Mutations in an antibody Fv against a DNA polymerase beta-like domain

The target is the DNA polymerase beta-like N-terminal domain-containing protein from a Dehalococcoidia bacterium, possibly just one domain of it. Every structure and outcome here is computed, with nothing measured in the lab.

Target sequence: MVSNKEIAELFDSMASLLEIKGDSIFKIRAYRRAARIIEQLPTPLEQAIKDGVNLMSIPGIGKAISNKIEEMVSTGKVATYERLKGELSPRNL

Starting Fv: VH: QVQLQQPGAELVKPGASVKMSCKASGYTFTRNTMTWVKQRPGQGLEWIGDIYTKQSSTNYNEKFKSKATLTVDTSSSTAYMQLRSLTSEDSAVYYCARPGSYGFSSGGAMAYWGQGTSVTVSS VL: DIVLTQSPVSLAVSLGQRATISCRASESVRWLMYDALYWYQQKPGQAPKLLIYRASNLASGIPARFSGSGSRTDFTLTIHPVEADDVATYYCQQNGRLPYTFGGGTKLEIK

Structure prediction before any mutation:
Amino acid sequence: MVSNKEIAELFDSMASLLEIKGDSIFKIRAYRRAARIIEQLPTPLEQAIKDGVNLMSIPGIGKAISNKIEEMVSTGKVATYERLKGELSPRNL
Amino acid sequence: QVQLQQPGAELVKPGASVKMSCKASGYTFTRNTMTWVKQRPGQGLEWIGDIYTKQSSTNYNEKFKSKATLTVDTSSSTAYMQLRSLTSEDSAVYYCARPGSYGFSSGGAMAYWGQGTSVTVSS
Amino acid sequence: DIVLTQSPVSLAVSLGQRATISCRASESVRWLMYDALYWYQQKPGQAPKLLIYRASNLASGIPARFSGSGSRTDFTLTIHPVEADDVATYYCQQNGRLPYTFGGGTKLEIK
Repeated sequence: MVSNKEIAELFDSMASLLEIKGDSIFKIRAYRRAARIIEQLPTPLEQAIKDGVNLMSIPGIGKAISNKIEEMVSTGKVATYERLKGELSPRNL
Repeated sequence: QVQLQQPGAELVKPGASVKMSCKASGYTFTRNTMTWVKQRPGQGLEWIGDIYTKQSSTNYNEKFKSKATLTVDTSSSTAYMQLRSLTSEDSAVYYCARPGSYGFSSGGAMAYWGQGTSVTVSS
Repeated sequence: DIVLTQSPVSLAVSLGQRATISCRASESVRWLMYDALYWYQQKPGQAPKLLIYRASNLASGIPARFSGSGSRTDFTLTIHPVEADDVATYYCQQNGRLPYTFGGGTKLEIK
């Protein structure tokens, strides 16, 4: 079962990669905020998804972030993260 | 029972296209990735790309970006790969595969595989 | 692209003995908190079969005589004791960085 800590680290890592690329500060901040919210949730997101909870009901979790959480839980990878990581050298990380 | 059913063989002419299917059963199709892998004798295995079926989100190996198109039909629980402008180098076995239960625990390891479709490109 | 170099290309091992197969990555295969390195077994005419995920975790239904070890760039698949059913080609695979890549394969035979 993926932990909320692992999901939060995904968003922190995506934010860090976007910072390296010089991407939108609003997108970077949204991912950082999502990571902090996820870390503090009392209920595992994997269980919430299995229970049919609408993740967008969580303040600060929009559609794009909700979709990425579900993708991570379901598949173990997130296409956006894979593309960002593939565009950058491991040394820049 | 997770099952991925692929047609066994396709015989096609150079320059043509082929669209092959991977029909899934025994799991929730819309919450998983479908991965496609090419195997030529003597050249080993090559990752072509994958598609997350809920959003049709794709990642392609750049080597195959102009060759392959991945799609899904959620109503039939079927993933498709179309290969275009076929040459003899496209003659291979093509597998579809997906991660095991809770793909995150395996890191997206391909726990389930179809039997493969053998594509032969000949004049 | 991360190149996975397997060695040896082939090996012959007596029944009951240890087989050791190496996979060396040209760059780290780390993905977030784990090494994204996988081992597959393939017999002629069959699809690959997952043996080991995340470098060292035994896949469901795989006998405990298979084990994986290593980290970042250097990985090993060990089979001990080797049985007749283990005659196959073994591939390592990484999904830590796009594009995902496979090793060239190691053919195991019984001598």

Binder residues carry H: or L: for the heavy or light chain, and residues without a prefix belong to the target. Numbering is sequential along each chain and follows no antibody scheme.

The starting Fv sits on a mostly helical surface. In the heavy chain, H:Arg31 and H:Lys54 form salt bridges with Glu70, H:Thr33 and H:Tyr52 rest against Thr75, and H:Phe104 reaches Val2. In the light chain, L:Trp31 lies among Met72, Lys77, Tyr81 and Glu82, while L:Tyr34 and L:Asn95 hydrogen-bond to Lys77. Each variant is compared with the parent sequence, the best design up to that point.

With H:R31K + L:M33I, predicted affinity increases. In CDR-H1, the lysine gives up the Glu70 salt bridge and only grazes the target. In CDR-L1, isoleucine keeps methionine's contact with Glu6 but not Glu9. Elsewhere, H:Asn59 gains a hydrogen bond to the Ala79 backbone, H:Pro99 meets Thr75 and H:Phe104 meets Val73, while L:Leu32 leaves Tyr81. The benefit may come from this resettling, though neither mutation is isolated. Both enter the parent sequence.

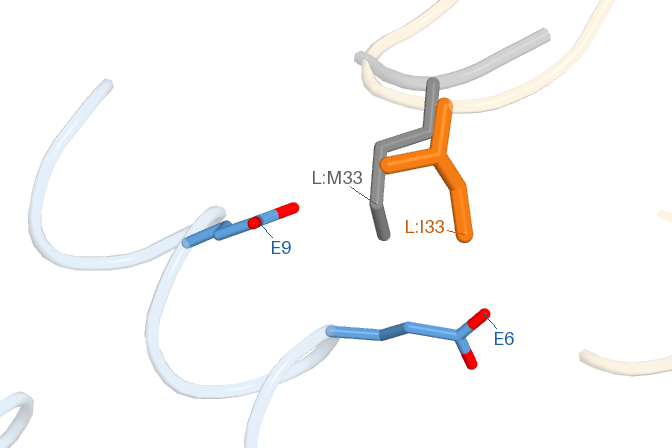
L:M33I beside Glu6 and Glu9, with the old side chain in gray, the new one in orange and target residues in blue. Only one of the repeated predictions is pictured each time, with dashes for its possible hydrogen bonds; only those that persist from model to model count as bonds in the text.

L:I33F + L:N95K + L:L98E is predicted to be severely damaging. The variant has no reliable docked arrangement, so only the old contacts offer clues. L:Ile33 lies against Glu6, and in CDR-L3, L:Asn95 bonds to Lys77 while L:Leu98 leans on Glu82. Lysine beside Lys77 and glutamate beside Glu82 would each bring like charges together, a plausible cause.

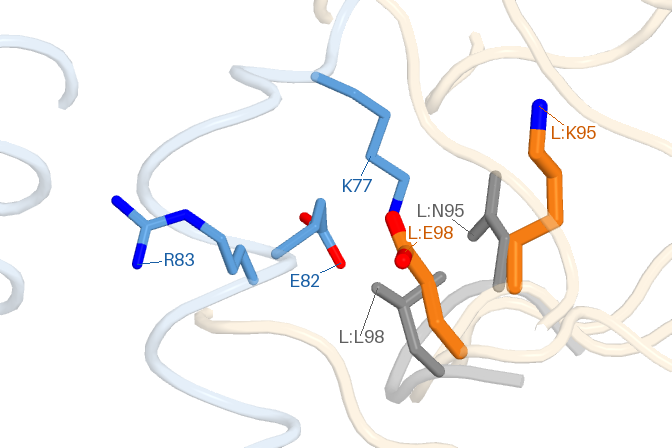
L:N95K + L:L98E with target Lys77, Glu82 and Arg83.

H:N32L + H:T58Q + H:F104Y is computed to be unfavorable. H:Leu32 stays peripheral, as the asparagine is. In CDR-H3, tyrosine adds a hydrogen bond to Glu6 but loses phenylalanine's contact with Val73. In CDR-H2, H:Gln58 drops the backbone hydrogen bond to Arg83, and neighboring H:Asn59 loses its bonds to Ala79 and Arg83. Loosening this loop may outweigh the new bond, but the effects cannot be separated.

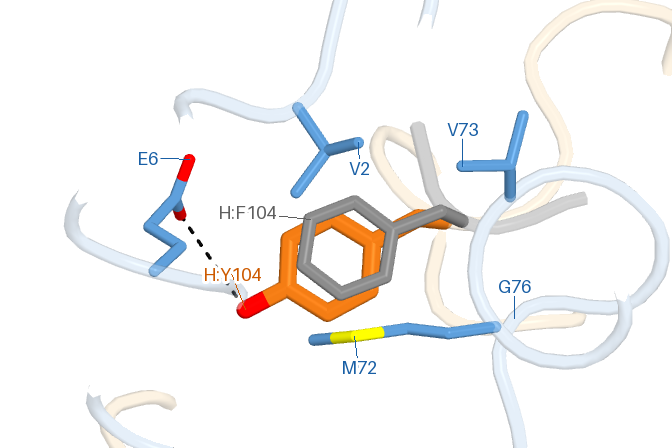
H:F104Y among target Val2, Glu6, Met72, Val73 and Gly76.

H:N32S alone is predicted to be tolerated, with essentially no change. This CDR-H1 asparagine only brushes Ser74 and Thr75, and serine brushes Thr75, so the side chain probably contributes little. Contacts of H:Pro99 with Thr75 and H:Phe104 with Gly76 lapse at no evident cost. The parent sequence stays.

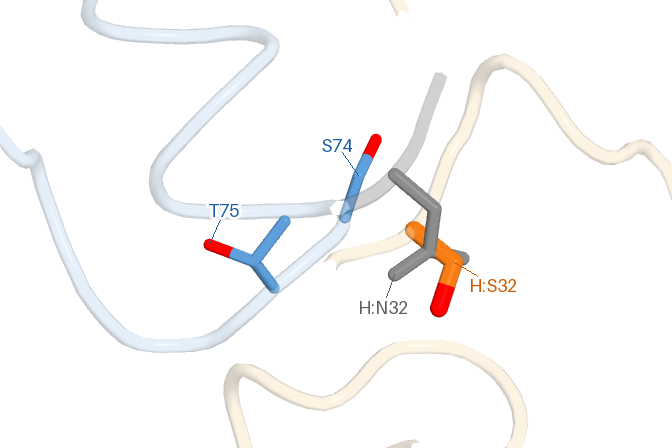
H:N32S next to target Ser74 and Thr75.

For H:K54Y + L:L98R, predicted affinity decreases sharply, and the complex cannot be modelled with confidence. Tyrosine removes the charge that pairs H:Lys54 with Glu70. Arginine replaces a leucine lying against Glu82, and although it could pair with that acid, it would also be near Arg83. Either change could be responsible.

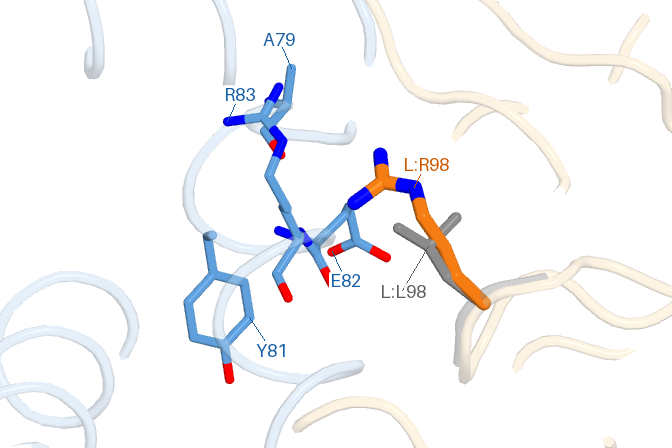
L:L98R overlaid on the parent pose, with target Ala79, Tyr81, Glu82 and Arg83.

The single mutation H:G108T is computed to be unfavorable. This CDR-H3 glycine skims Thr75 and Gly76, whereas threonine presses against Lys77. L:Glu27 picks up Pro90, but H:Asn59 loses its Ala79 bond, H:Pro99 leaves Thr75 and H:Phe104 leaves Val73. The beta-branched side chain may shift the loop at the expense of its neighbors.

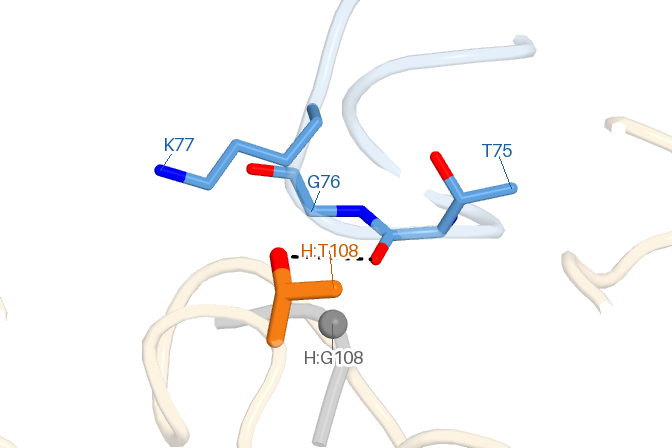
H:G108T alongside target Thr75, Gly76 and Lys77.

H:P99L + L:L32Y is predicted to be highly damaging, and no dependable binding mode emerges. In the parent sequence, H:Pro99 contacts Thr75 from the base of CDR-H3, and L:Leu32 makes a hydrophobic contact with Leu10. Losing proline may relax the loop's shape, or tyrosine may fit poorly against the Leu10 helix.

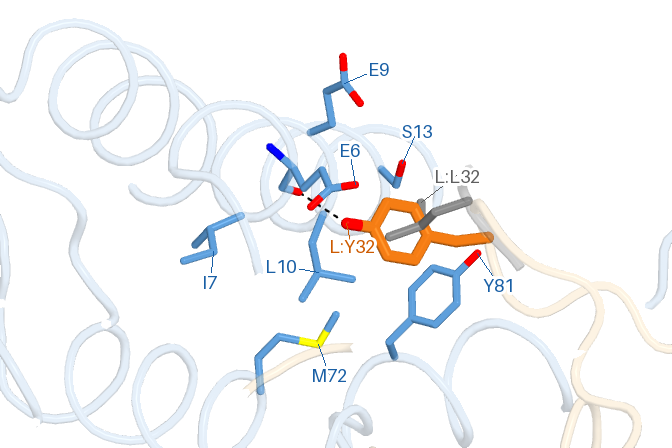
L:L32Y with nearby target residues, including Glu9, Leu10 and Tyr81.

Predicted affinity also decreases steeply with L:L32S + L:N95D, which leaves the Fv's placement uncertain. Serine would give up most of leucine's hydrophobic contact with Leu10. Aspartate looks like a natural partner for Lys77, but asparagine already hydrogen-bonds to it, and Glu82 lies in the same patch. The added charge either does harm or fails to offset the lost leucine.

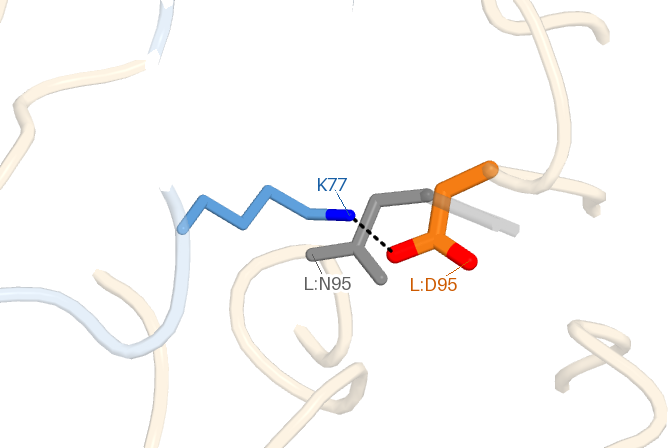
L:N95D and target Lys77.

H:N59D is computed to be strongly unfavorable by itself, with no trustworthy complex to inspect. The CDR-H2 asparagine hydrogen-bonds to Arg83 and the Ala79 backbone. Aspartate has nearly the same shape, but its side chain cannot donate a hydrogen bond, and its charge is costly to bury. This site appears to prefer the neutral amide, despite the nearby arginine.

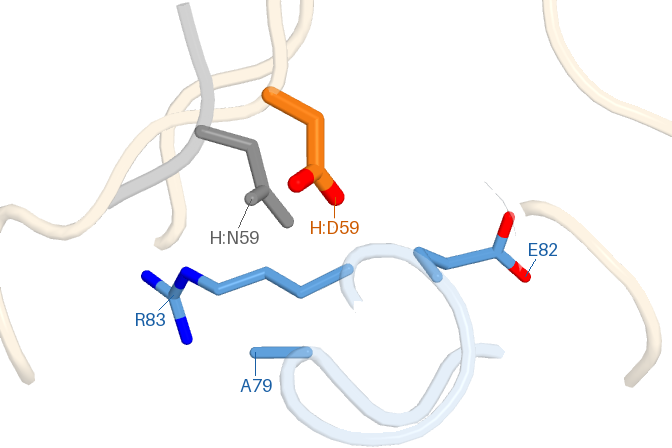
H:N59D with target Ala79, Glu82 and Arg83.

H:T33W + L:N95K brings a large decrease in predicted affinity, and the docking is unresolved. Tryptophan may be too bulky for the place where H:Thr33 meets Thr75, and lysine again replaces a hydrogen-bonding partner of Lys77 with a like charge. The replacements of L:Asn95 so far all fare badly, though always alongside other mutations.

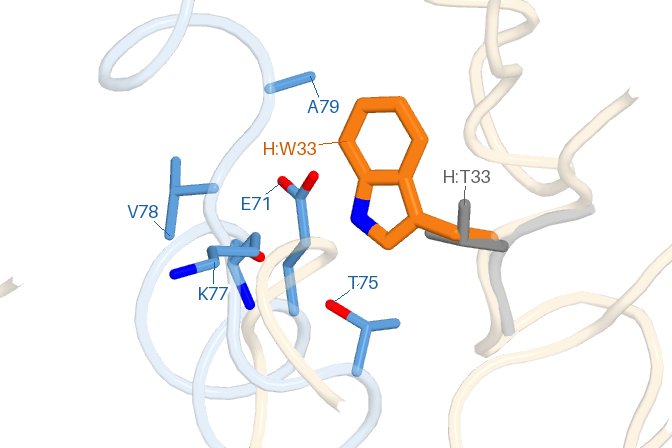
H:T33W overlaid on the parent pose, near target Glu71, Thr75, Lys77, Val78 and Ala79.

H:F104W + L:R97H is predicted to be damaging. Tryptophan trades Gly76 for Ile7 and adds hydrogen bonds to Glu6 and, backbone to backbone, Val73. In CDR-L3, L:Arg97 bonds to the backbones of Lys85 and Leu88 and lies against Pro90, whereas the shorter histidine scarcely reaches Lys85. That loss may outweigh the new contacts, or the larger ring may itself carry a cost.

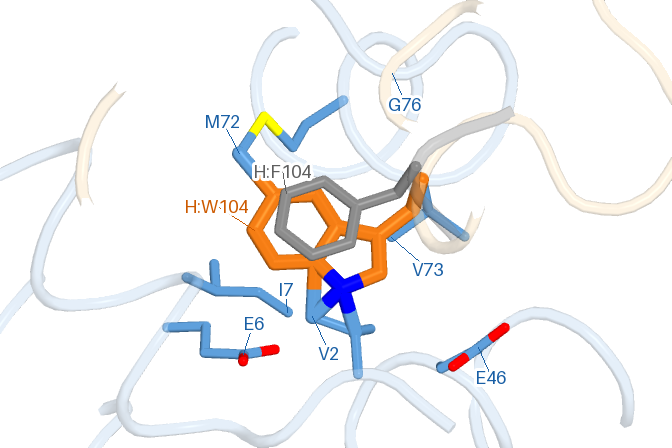
H:F104W amid target residues including Val2, Glu6, Ile7, Met72 and Val73.

H:Y102S + H:S105D + L:G96F is computed to be very unfavorable and yields no convincing pose. Serine removes the ring that rests on Lys50, and aspartate puts a negative charge where H:Ser105 approaches Glu46. Phenylalanine adds bulk at a CDR-L3 glycine whose backbone bonds to Lys85. Any of these could contribute.

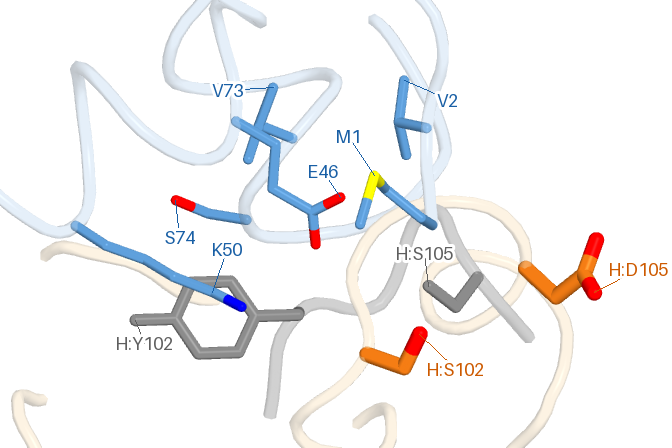
H:Y102S + H:S105D overlaid on the parent pose, with target residues including Val2, Glu46 and Lys50.

With H:Y52H + H:G107Y, predicted affinity decreases greatly, and the new contacts cannot be assigned reliably. Histidine offers less surface than the CDR-H2 tyrosine covering Glu71 and Thr75. H:Gly107 passes close to Gly76 and Lys77, where a large ring may crowd the target or distort CDR-H3.

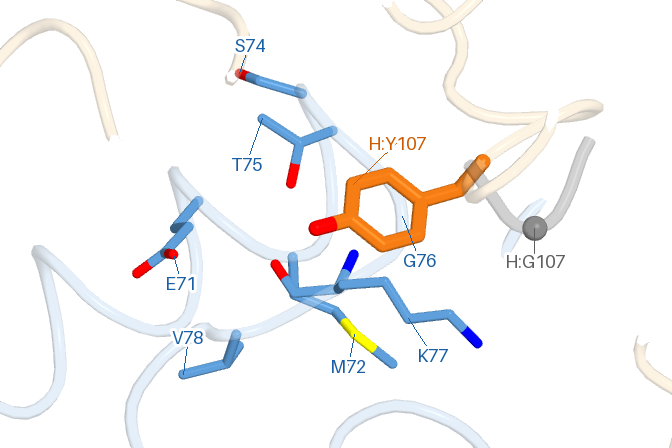
H:G107Y overlaid on the parent pose, near target residues including Thr75, Gly76 and Lys77.

H:S57D is predicted to be advantageous. Serine hardly reaches Ala79, but aspartate settles against it and forms a salt bridge with Arg83, the likely source of the gain. Backbone hydrogen bonds also appear between H:Lys31 and Ser74 and between H:Phe104 and Val73, and L:Trp31 reaches Leu10. Unlike H:N59D, this mutation supplies an acid near Arg83 while keeping the asparagine. It joins the parent sequence.

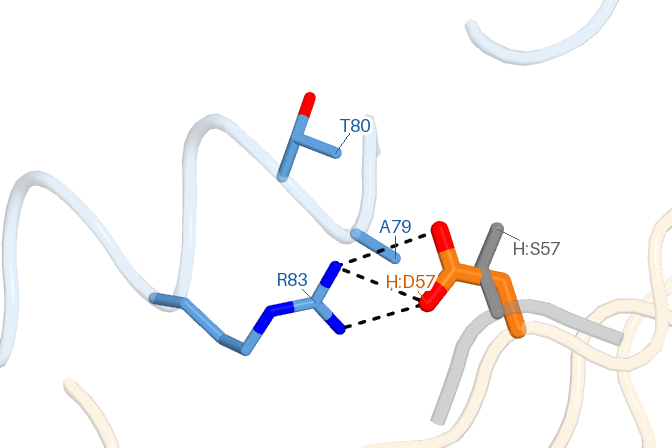
H:S57D beside target Ala79, Thr80 and Arg83.

H:K54R + H:G108Y is predicted to be tolerated, about level with the parent sequence, and is not kept. Arginine preserves the Glu70 salt bridge. Tyrosine spreads over Thr75, Gly76 and Lys77, where glycine makes little contact, perhaps offsetting the lost bonds to Ser74 and Ala79 and the lost H:Pro99 contact. Size alone therefore seems not to explain the result for H:G108T.

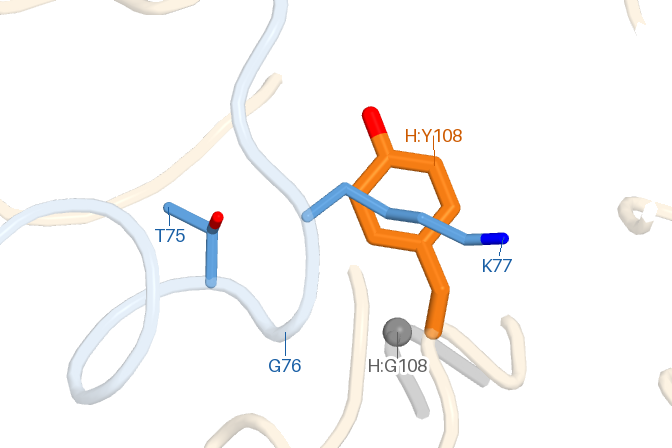
H:G108Y with target Thr75, Gly76 and Lys77.

H:N32S + H:T33S + L:I33S is computed to be favorable, and all three mutations are kept. H:Ser32 remains marginal, H:Ser33 retains threonine's contact with Thr75, and L:Ser33 largely withdraws from Glu6. The bonds from H:Lys31 to Ser74 and L:Arg97 to Lys85 disappear, and H:Asp57 comes near the like-charged Glu71. These contacts do not explain the gain, although a small polar residue may suit the acidic edge at Glu6 and Glu9.

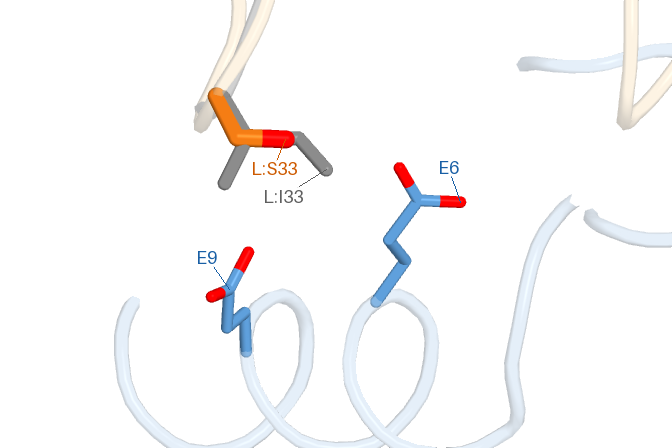
L:I33S next to target Glu6 and Glu9.

This variant is the best overall. It differs from the start by H:R31K + H:N32S + H:T33S + H:S57D + L:M33S, with much higher predicted affinity and a confidently modelled interface.

Final Fv: VH: QVQLQQPGAELVKPGASVKMSCKASGYTFTKSSMTWVKQRPGQGLEWIGDIYTKQSDTNYNEKFKSKATLTVDTSSSTAYMQLRSLTSEDSAVYYCARPGSYGFSSGGAMAYWGQGTSVTVSS VL: DIVLTQSPVSLAVSLGQRATISCRASESVRWLSYDALYWYQQKPGQAPKLLIYRASNLASGIPARFSGSGSRTDFTLTIHPVEADDVATYYCQQNGRLPYTFGGGTKLEIK

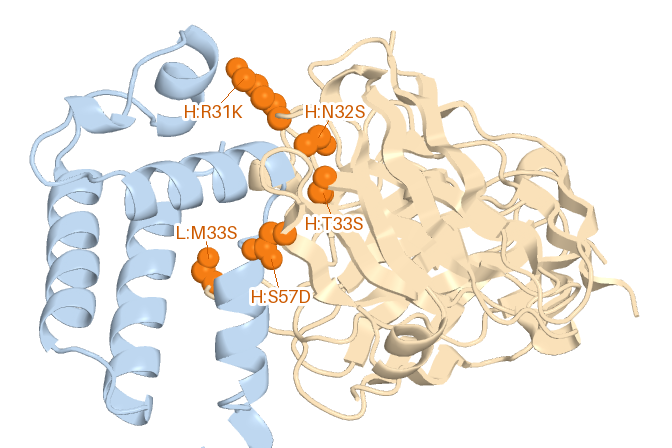
The whole final complex, with the target in pale blue, the binder in pale orange and side chains that differ from the start as orange spheres.

The predictions favor a binder that engages the target from Glu70 to Lys85 and covers the adjoining patch around Val2, Ile7 and Leu10. The clearest preferences, each from a single mutation, are aspartate at H:57 to pair with Arg83, neutral asparagine at H:59, and glycine over threonine at H:108. The best design also keeps aromatic rings at H:Tyr52, H:Tyr102, H:Phe104 and L:Trp31, leucines at L:32 and L:98, and a positive charge at H:54 facing Glu70. Neutral hydrogen-bonding side chains meet Lys77 (L:Tyr34 and L:Asn95) and Glu82 (L:Tyr100), and small residues suffice at H:32, H:33 and L:33.

The predictions argue against an acid at H:59. With less certainty, since the mutations come in groups, they also disfavor like charges facing Lys77 or Glu82 and large rings at H:33, H:107 or L:96. Extra contacts at a mutated site are a poor guide unless the surrounding interface holds.